Scientist: Our minibinder covers a surface of helices, strands and loops on an RNA-directed DNA polymerase from Papilionoidea.

The target is: MAETPADFPVDVDLIASATKRDRTLSRVSHYVLSGWPDRVTDSELRPYWLHRSELSFHEECILFGCRVVVPPSLREPCLGALHKTHAGVVQTNALARSYVWWPQLNHDI

The starting binder is: MSERERRRLRRALRELDRAMDDIEERIRQYRRNGPADDPETRARIIILRLIYSTASIHYRRLRRLEANGESDDPLAAAMRELARRIRRALRELA

In silico complex, binder last:
Amino acid sequence: MAETPADFPVDVDLIASATKRDRTLSRVSHYVLSGWPDRVTDSELRPYWLHRSELSFHEECILFGCRVVVPPSLREPCLGALHKTHAGVVQTNALARSYVWWPQLNHDI
Amino acid sequence: MSERERRRLRRALRELDRAMDDIEERIRQYRRNGPADDPETRARIIILRLIYSTASIHYRRLRRLEANGESDDPLAAAMRELARRIRRALRELA
């Protein structure tokens, strides 16, 4: 079966790679696939555990509903970008809220 | 994919279609005014790449659901069109 537009560029691979390398998100992906414990004490895991019913794992990325969870290493470039789109801040934030997520995203914006 | 998830994704697509019209107009303005390597342009590229990644994930999910039927799922077609618009925008910013 031919895979024409299914081979979209590189950026999925970047998120997937950063997710694997991140200590917290690699643990989150394990819990998403294998099941969550009744409690977590690790403060880095707690925001993900609170939303555990909304998390899934597809294409080596973690999803929150329909939005991709952005690994920590990619958040600062994303925040910088959101702040620099001066006249388009409302439109850019709407796009981000439709497709990307991480704990405290709204607070960080 | 559940019907609830499909409804959420359709709503997100409609919101994005409206926002893409504005983004494409701003890209045309940047091209006319010439700053090829300014921080705002680089920031827009980063955001478009993140959104493109999410759209690509959902397109692949929808294609997996269609694999046995060769269905023309309207949602998959809409995601493909969105991905094309974003790819074009990224090329125009490069």
């Amino acid at each position: 079966m031919a895979e024409t537009p299914a081979d979209f560029p590189v950026d999925v691979d970047l998120i997937a790679s950063a997710t694997k390398r991140d200590r917290t998100l690699s643990r989150v992906s394990h819990y998403v696939l294998s099941g969550w414990p009744d409690r977590v004490t690790d403060s880095e895991l707690r925001p993900y555990w609170l939303h555990r019913s909304e998390l899934s794992f597809h294409e080596e990325c973690i999803l929150f509903g329909c939005r991709v969870v952005v690994p920590p290493s990619l958040r600062e470039p994303c925040l910088g970008a959101l702040h620099k789109t001066h006249a388009g801040v409302v439109q850019t934030n709407a796009l981000a809220r439709s497709y990307v997520w991480w704990p405290q995203l709204n607070h960080d914006i | 994919m559940s019907e609830r998830e499909r409804r959420r994704l359709r709503r997100a697509l409609r919101e994005l279609d409206r926002a893409m019209d504005d983004i494409e107009e701003r890209i045309r303005q940047y091209r006319r005014n010439g700053p090829a390597d300014d921080p705002e342009t680089r920031a827009r590229i980063i955001i478009l790449r993140l959104i493109y990644s999410t759209a690509s994930i959902h397109y692949r999910r929808l294609r997996r659901l269609e694999a046995n039927g060769e269905s023309d799922d309207p949602l998959a077609a809409a995601m493909r069109e969105l991905a094309r618009r974003i790819r074009r925008a990224l090329r125009e910013l490069a």

Colleague: All structures and binding outcomes here are computed, not measured. Each candidate modifies the current lead and is compared with it.

Scientist: Binder Ile46 touches target Pro77, and binder His58 hydrogen-bonds to target Cys66's backbone. What do Ile46→Leu and His58→Asn do?

Colleague: Predicted binding is stronger, so both are kept. Leucine adds target Cys78 and asparagine preserves the bond. Better packing may contribute, but neither substitution is isolated.

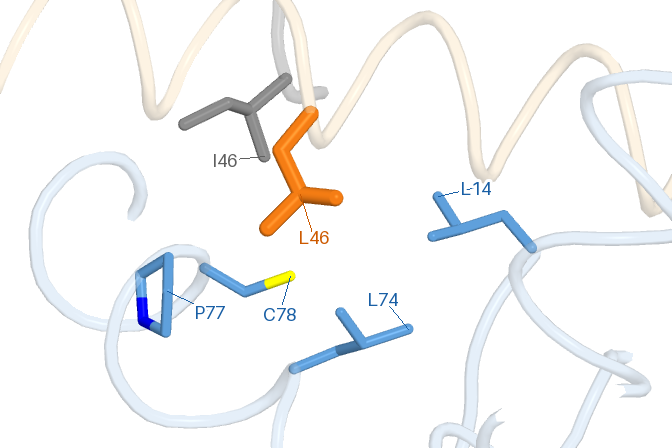
Ile46→Leu near target Pro77 and Cys78, with the old side chain gray, the new orange and target residues blue. In every panel, a dashed line is a polar contact in that particular model; the text counts only contacts that most of the models share.

Scientist: What about Leu46→Ile with Thr54→Asn? The leucine meets target Pro77 and Cys78; the threonine touches target Val68 and bonds to Tyr99's backbone.

Colleague: Predicted binding is about the same, and the current lead stays. Isoleucine trades target Cys78 for Ala81. Asparagine bridges the target's Cys66 and Tyr99 backbones but leaves Val68, so gains and losses may cancel.

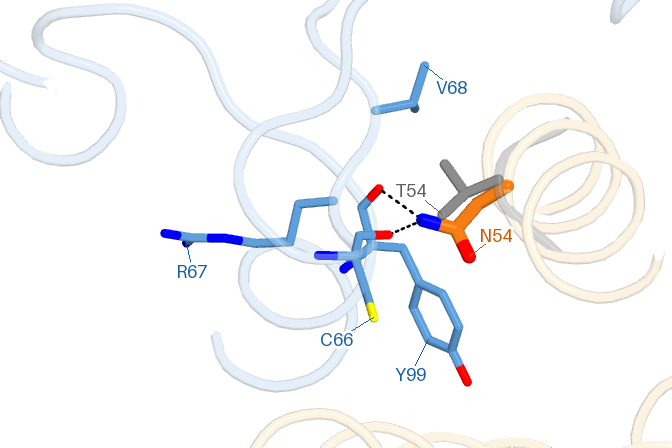
Thr54→Asn near target Cys66, Val68 and Tyr99.

Scientist: Suppose Thr54→Asn comes with Arg49→Gln, replacing an arginine salt-bridged to target Asp11?

Colleague: The modelled interaction gets much stronger, making this the current lead. The binder shifts, glutamine bonds to target Val10's backbone, and asparagine forms the same bridge. Amides can donate and accept hydrogen bonds, which probably suits this exposed backbone.

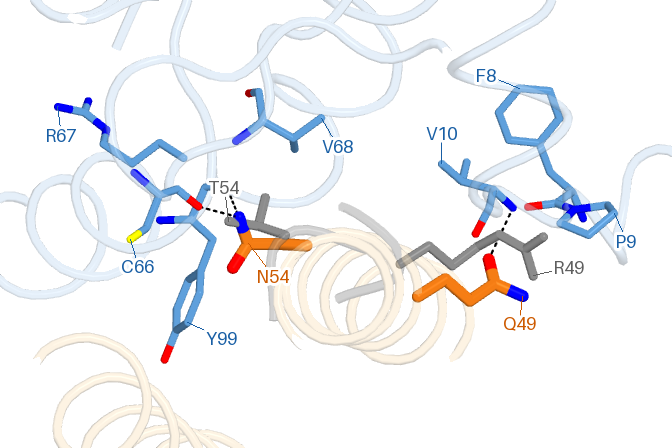
Thr54→Asn and Arg49→Gln near target Val10, Cys66 and Tyr99.

Scientist: And Arg42→Leu with Arg61→Glu? Binder Arg42 touches target Ala6, while binder Arg61 bonds to target His58 and Gly65's backbone.

Colleague: They are expected to reduce affinity sharply. No reliable placement emerges, so contacts cannot explain it, though glutamate cannot donate arginine's hydrogen bonds.

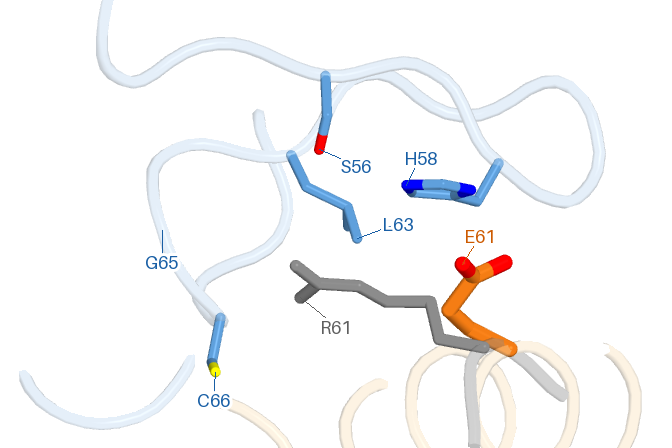
Arg61→Glu near target His58 and Gly65.

Scientist: Binder Ala43 rests against target Ala81 and Lys84. How does Ala43→Asp fare?

Colleague: It is predicted to be harmful. Aspartate touches target Lys84 and Thr85, but bonds to the target's Val10 and Val12 backbones disappear. A larger, charged group may unseat the helix.

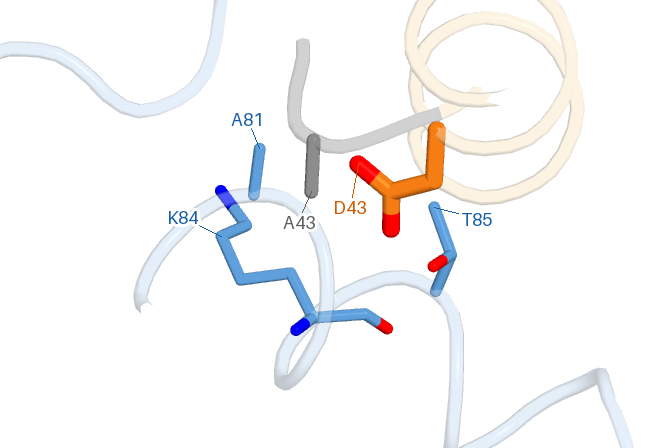
Ala43→Asp near target Ala81, Lys84 and Thr85.

Scientist: What of Ile47→His and Ser53→Lys? The isoleucine contacts target Ala81, Leu82 and Thr85; the serine bonds to the target's Val10 and Val12 backbones.

Colleague: Predicted binding is weaker. The binder moves, and histidine bonds to target Tyr99, but lysine makes only glancing contact. Losing serine's short-range bonds may matter.

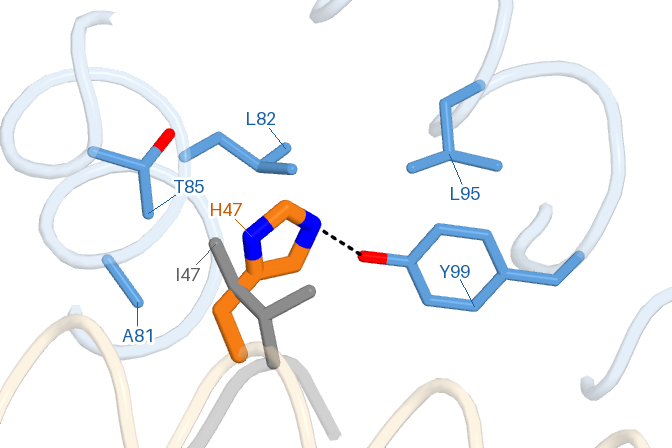
Ile47→His near target Leu82, Thr85 and Tyr99.

Scientist: What if that serine changes through Ser53→Val, alongside Asn58→Ile at the bond to target Cys66?

Colleague: The modelled interaction gets much weaker. Both new side chains touch the target, but neither can hydrogen-bond, probably leaving its backbone groups without partners.

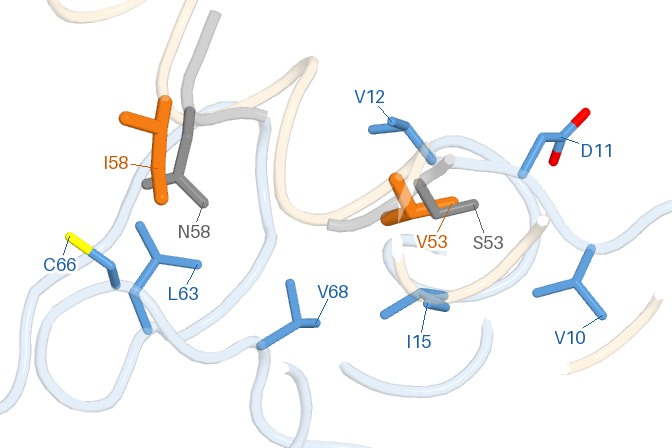
Ser53→Val and Asn58→Ile near target Val10, Val12 and Cys66.

Scientist: Consider Ile51→Met, beside target Tyr99, with Arg61→Leu, where arginine engages target His58, Leu63 and Gly65.

Colleague: Predicted binding is far weaker. Methionine keeps its neighbour, but leucine only touches target His58. The missing arginine bonds are a plausible cause.

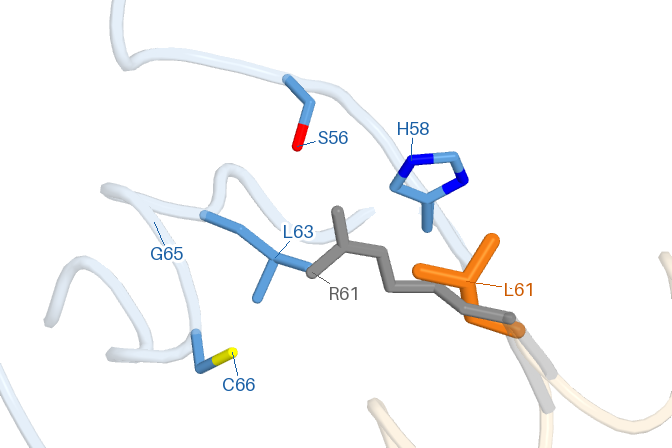
Arg61→Leu near target His58, Leu63 and Gly65.

Scientist: Binder Ile57 sits among target Val12, His58, Glu59, Cys61, Leu63 and Val68, and binder Arg60 pairs with target Glu59. What follows from Ile57→Lys and Arg60→His?

Colleague: They are predicted to be very harmful, with no dependable bound arrangement. Placing charge in a largely hydrophobic pocket while removing a salt bridge could explain that.

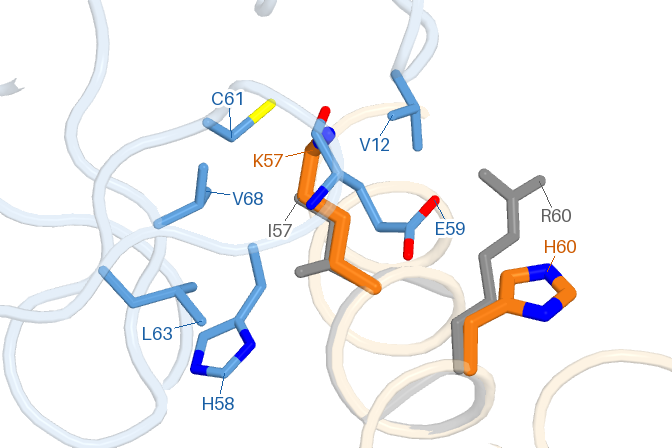
Ile57→Lys and Arg60→His overlaid on the earlier pose, near target Val12, Glu59 and Leu63.

Scientist: And Ile57→Leu in that pocket, with Leu75→Arg, where leucine grazes target Cys66?

Colleague: The modelled interaction weakens greatly. Arginine remains peripheral, while binder Leu57 loses target His58 and the bond to target Val10 from binder Gln49 goes. The pocket may be sensitive to branching.

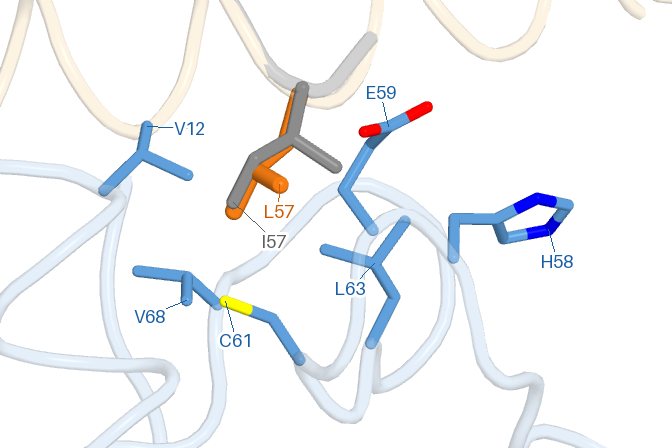
Ile57→Leu near target Val12, His58 and Leu63.

Scientist: How about Ile57→Val there, plus Gln49→Leu, where glutamine bonds to target Val10?

Colleague: They are expected to reduce affinity. Valine misses target His58, Glu59 and Cys61, and leucine cannot make the bond. Both losses may count.

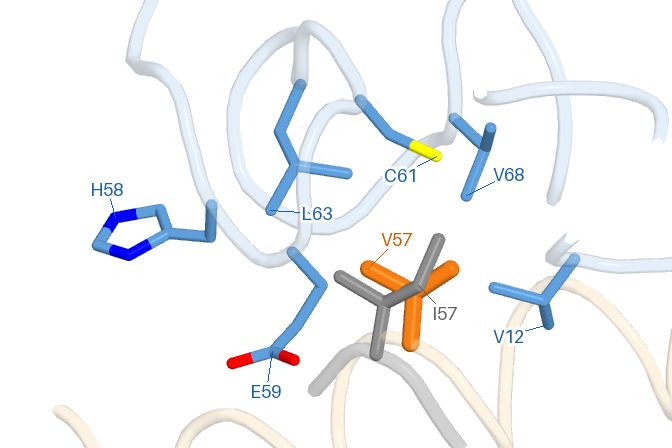
Ile57→Val near target Val12, Leu63 and Val68.

Scientist: Binder Leu50 lies against target Val10 and Cys78. What about Leu50→Met with Arg61→Lys, at the bonds to target His58 and Gly65?

Colleague: Predicted binding is weaker. Methionine keeps the same neighbours, while lysine touches target His58 without either bond. Positive charge alone seems an insufficient replacement for arginine's branched tip.

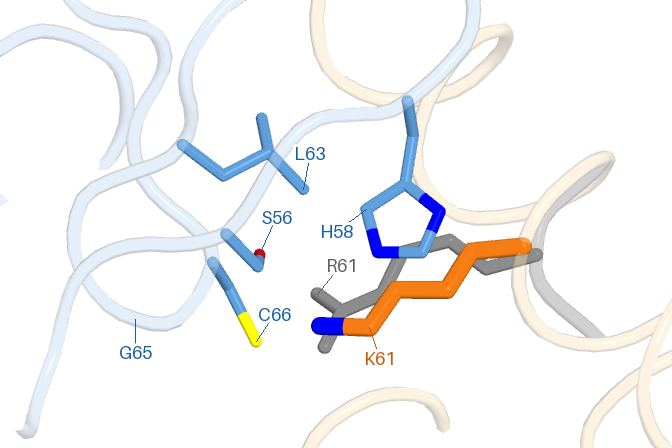
Arg61→Lys near target His58, Leu63 and Gly65.

Scientist: And Arg31→Leu with Ala89→Val? The arginine has no consistent target contact, and the alanine brushes target Leu95 and Tyr99.

Colleague: They are predicted to be harmless, but bring no clear gain and are not kept. Valine meets target Gln91, Thr92 and Leu95, so added contact need not help.

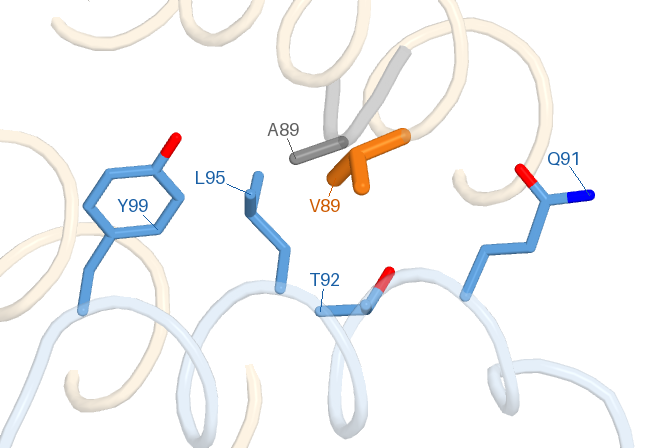
Ala89→Val near target Gln91, Thr92 and Leu95.

Scientist: What happens with Ile57→Met in the pocket and Arg85→Trp, where arginine bonds to target Ser98 and Tyr99?

Colleague: The modelled interaction gets weaker. The binder shifts, tryptophan lies along the target helix around Leu95, and methionine loses target Val12. Either substitution could be responsible.

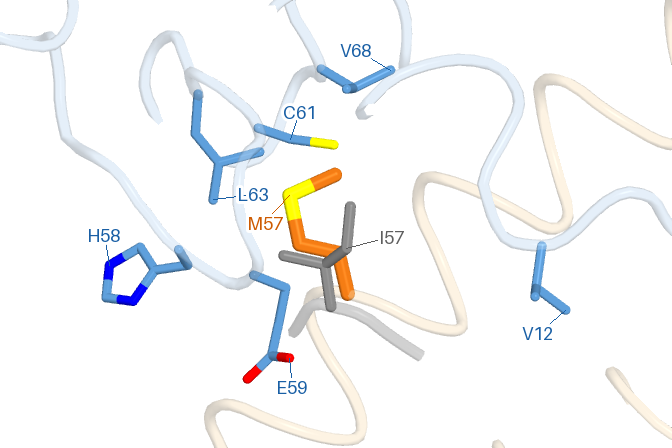
Ile57→Met near target Val12, Leu63 and Val68.

Scientist: Suppose Ile57→Met instead accompanies Arg31→His, where arginine has no lasting target partner?

Colleague: Predicted binding is much weaker. Histidine also finds no partner, while methionine loses target His58 and Val68. That suggests poor pocket fit, without proving it.

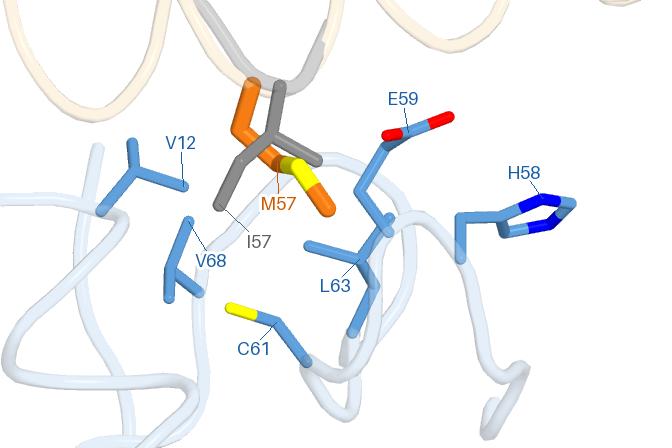
Ile57→Met near target His58 and Val68.

Scientist: What does Arg85→Asn do, at the bonds to target Ser98 and Tyr99?

Colleague: It is expected to enhance affinity and joins the current lead. Those bonds go, but asparagine touches target Leu95, as does binder Ile51, and binder Ile47 gains target Thr92 and Ala96. A shorter side chain may let the helices settle together.

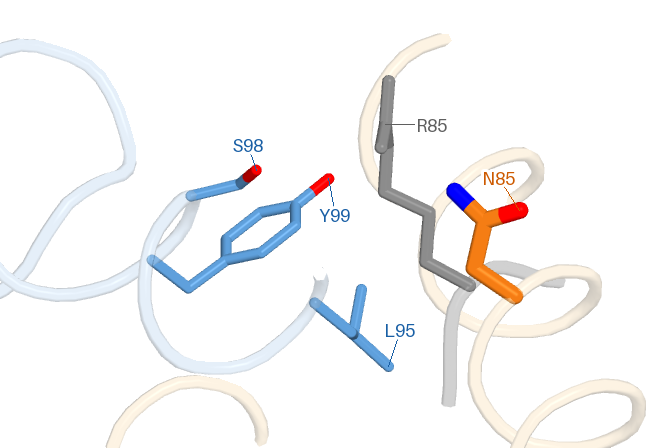
Arg85→Asn near target Leu95, Ser98 and Tyr99.

Scientist: Binder Ile51 now touches target Leu95 and Ala96. What about Ile51→Val?

Colleague: Predicted binding hardly changes, so isoleucine stays. Valine retains target Leu95, which may be enough.

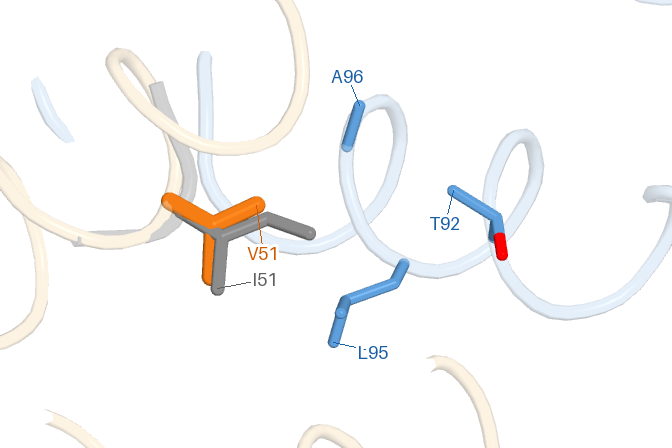
Ile51→Val near target Leu95 and Ala96.

Scientist: And Gln49→Arg with Glu92→Ala? The glutamine bonds to target Val10, and the glutamate to the target backbone from Val89 through Thr92.

Colleague: They are predicted to be harmful. Arginine keeps only target Pro9, and alanine has no stable contact. Glutamate probably caps the start of a target helix, though either loss could matter.

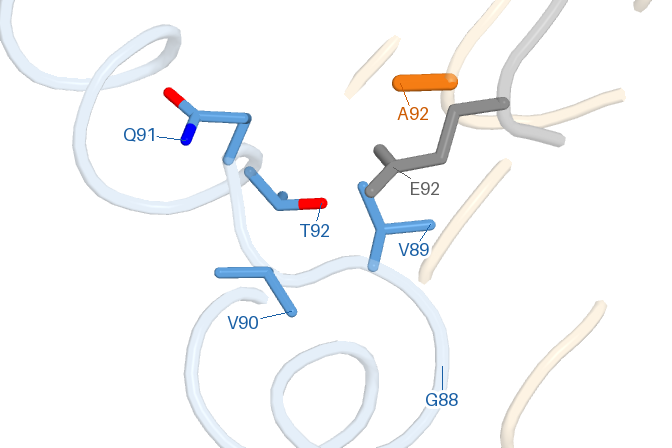
Glu92→Ala near target Val89, Val90, Gln91 and Thr92.

Scientist: Which design comes out best overall?

Colleague: The one carrying Ile46→Leu, Arg49→Gln, Thr54→Asn, His58→Asn and Arg85→Asn, with far stronger predicted binding than the start.

Its sequence is: MSERERRRLRRALRELDRAMDDIEERIRQYRRNGPADDPETRARILILQLIYSNASINYRRLRRLEANGESDDPLAAAMRELARNIRRALRELA

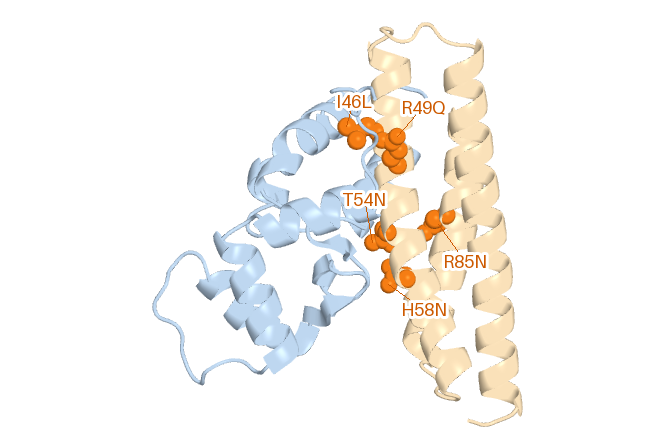
The final complex, with the target pale blue, the binder pale orange and substituted side chains as orange spheres.

Scientist: What does this target want from a binder?

Colleague: The predictions favor hydrophobic packing from binder Leu46, Ile47, Leu50 and especially Ile57, with isoleucine or valine at 51. Around that, they favor polar partners for the target backbone: binder Gln49, Asn54, Asn58 and Glu92. Binder Arg60 and Arg61 suit target Glu59 and Gly65 respectively, while compact residues suit binder positions 43, 53 and 85.

They disfavor aspartate at binder position 43, reshaping Ile57, replacing Arg61 even with lysine, and trading backbone-bonding side chains for hydrophobic ones. Most of these preferences are inferred from paired substitutions, so individual contributions remain uncertain.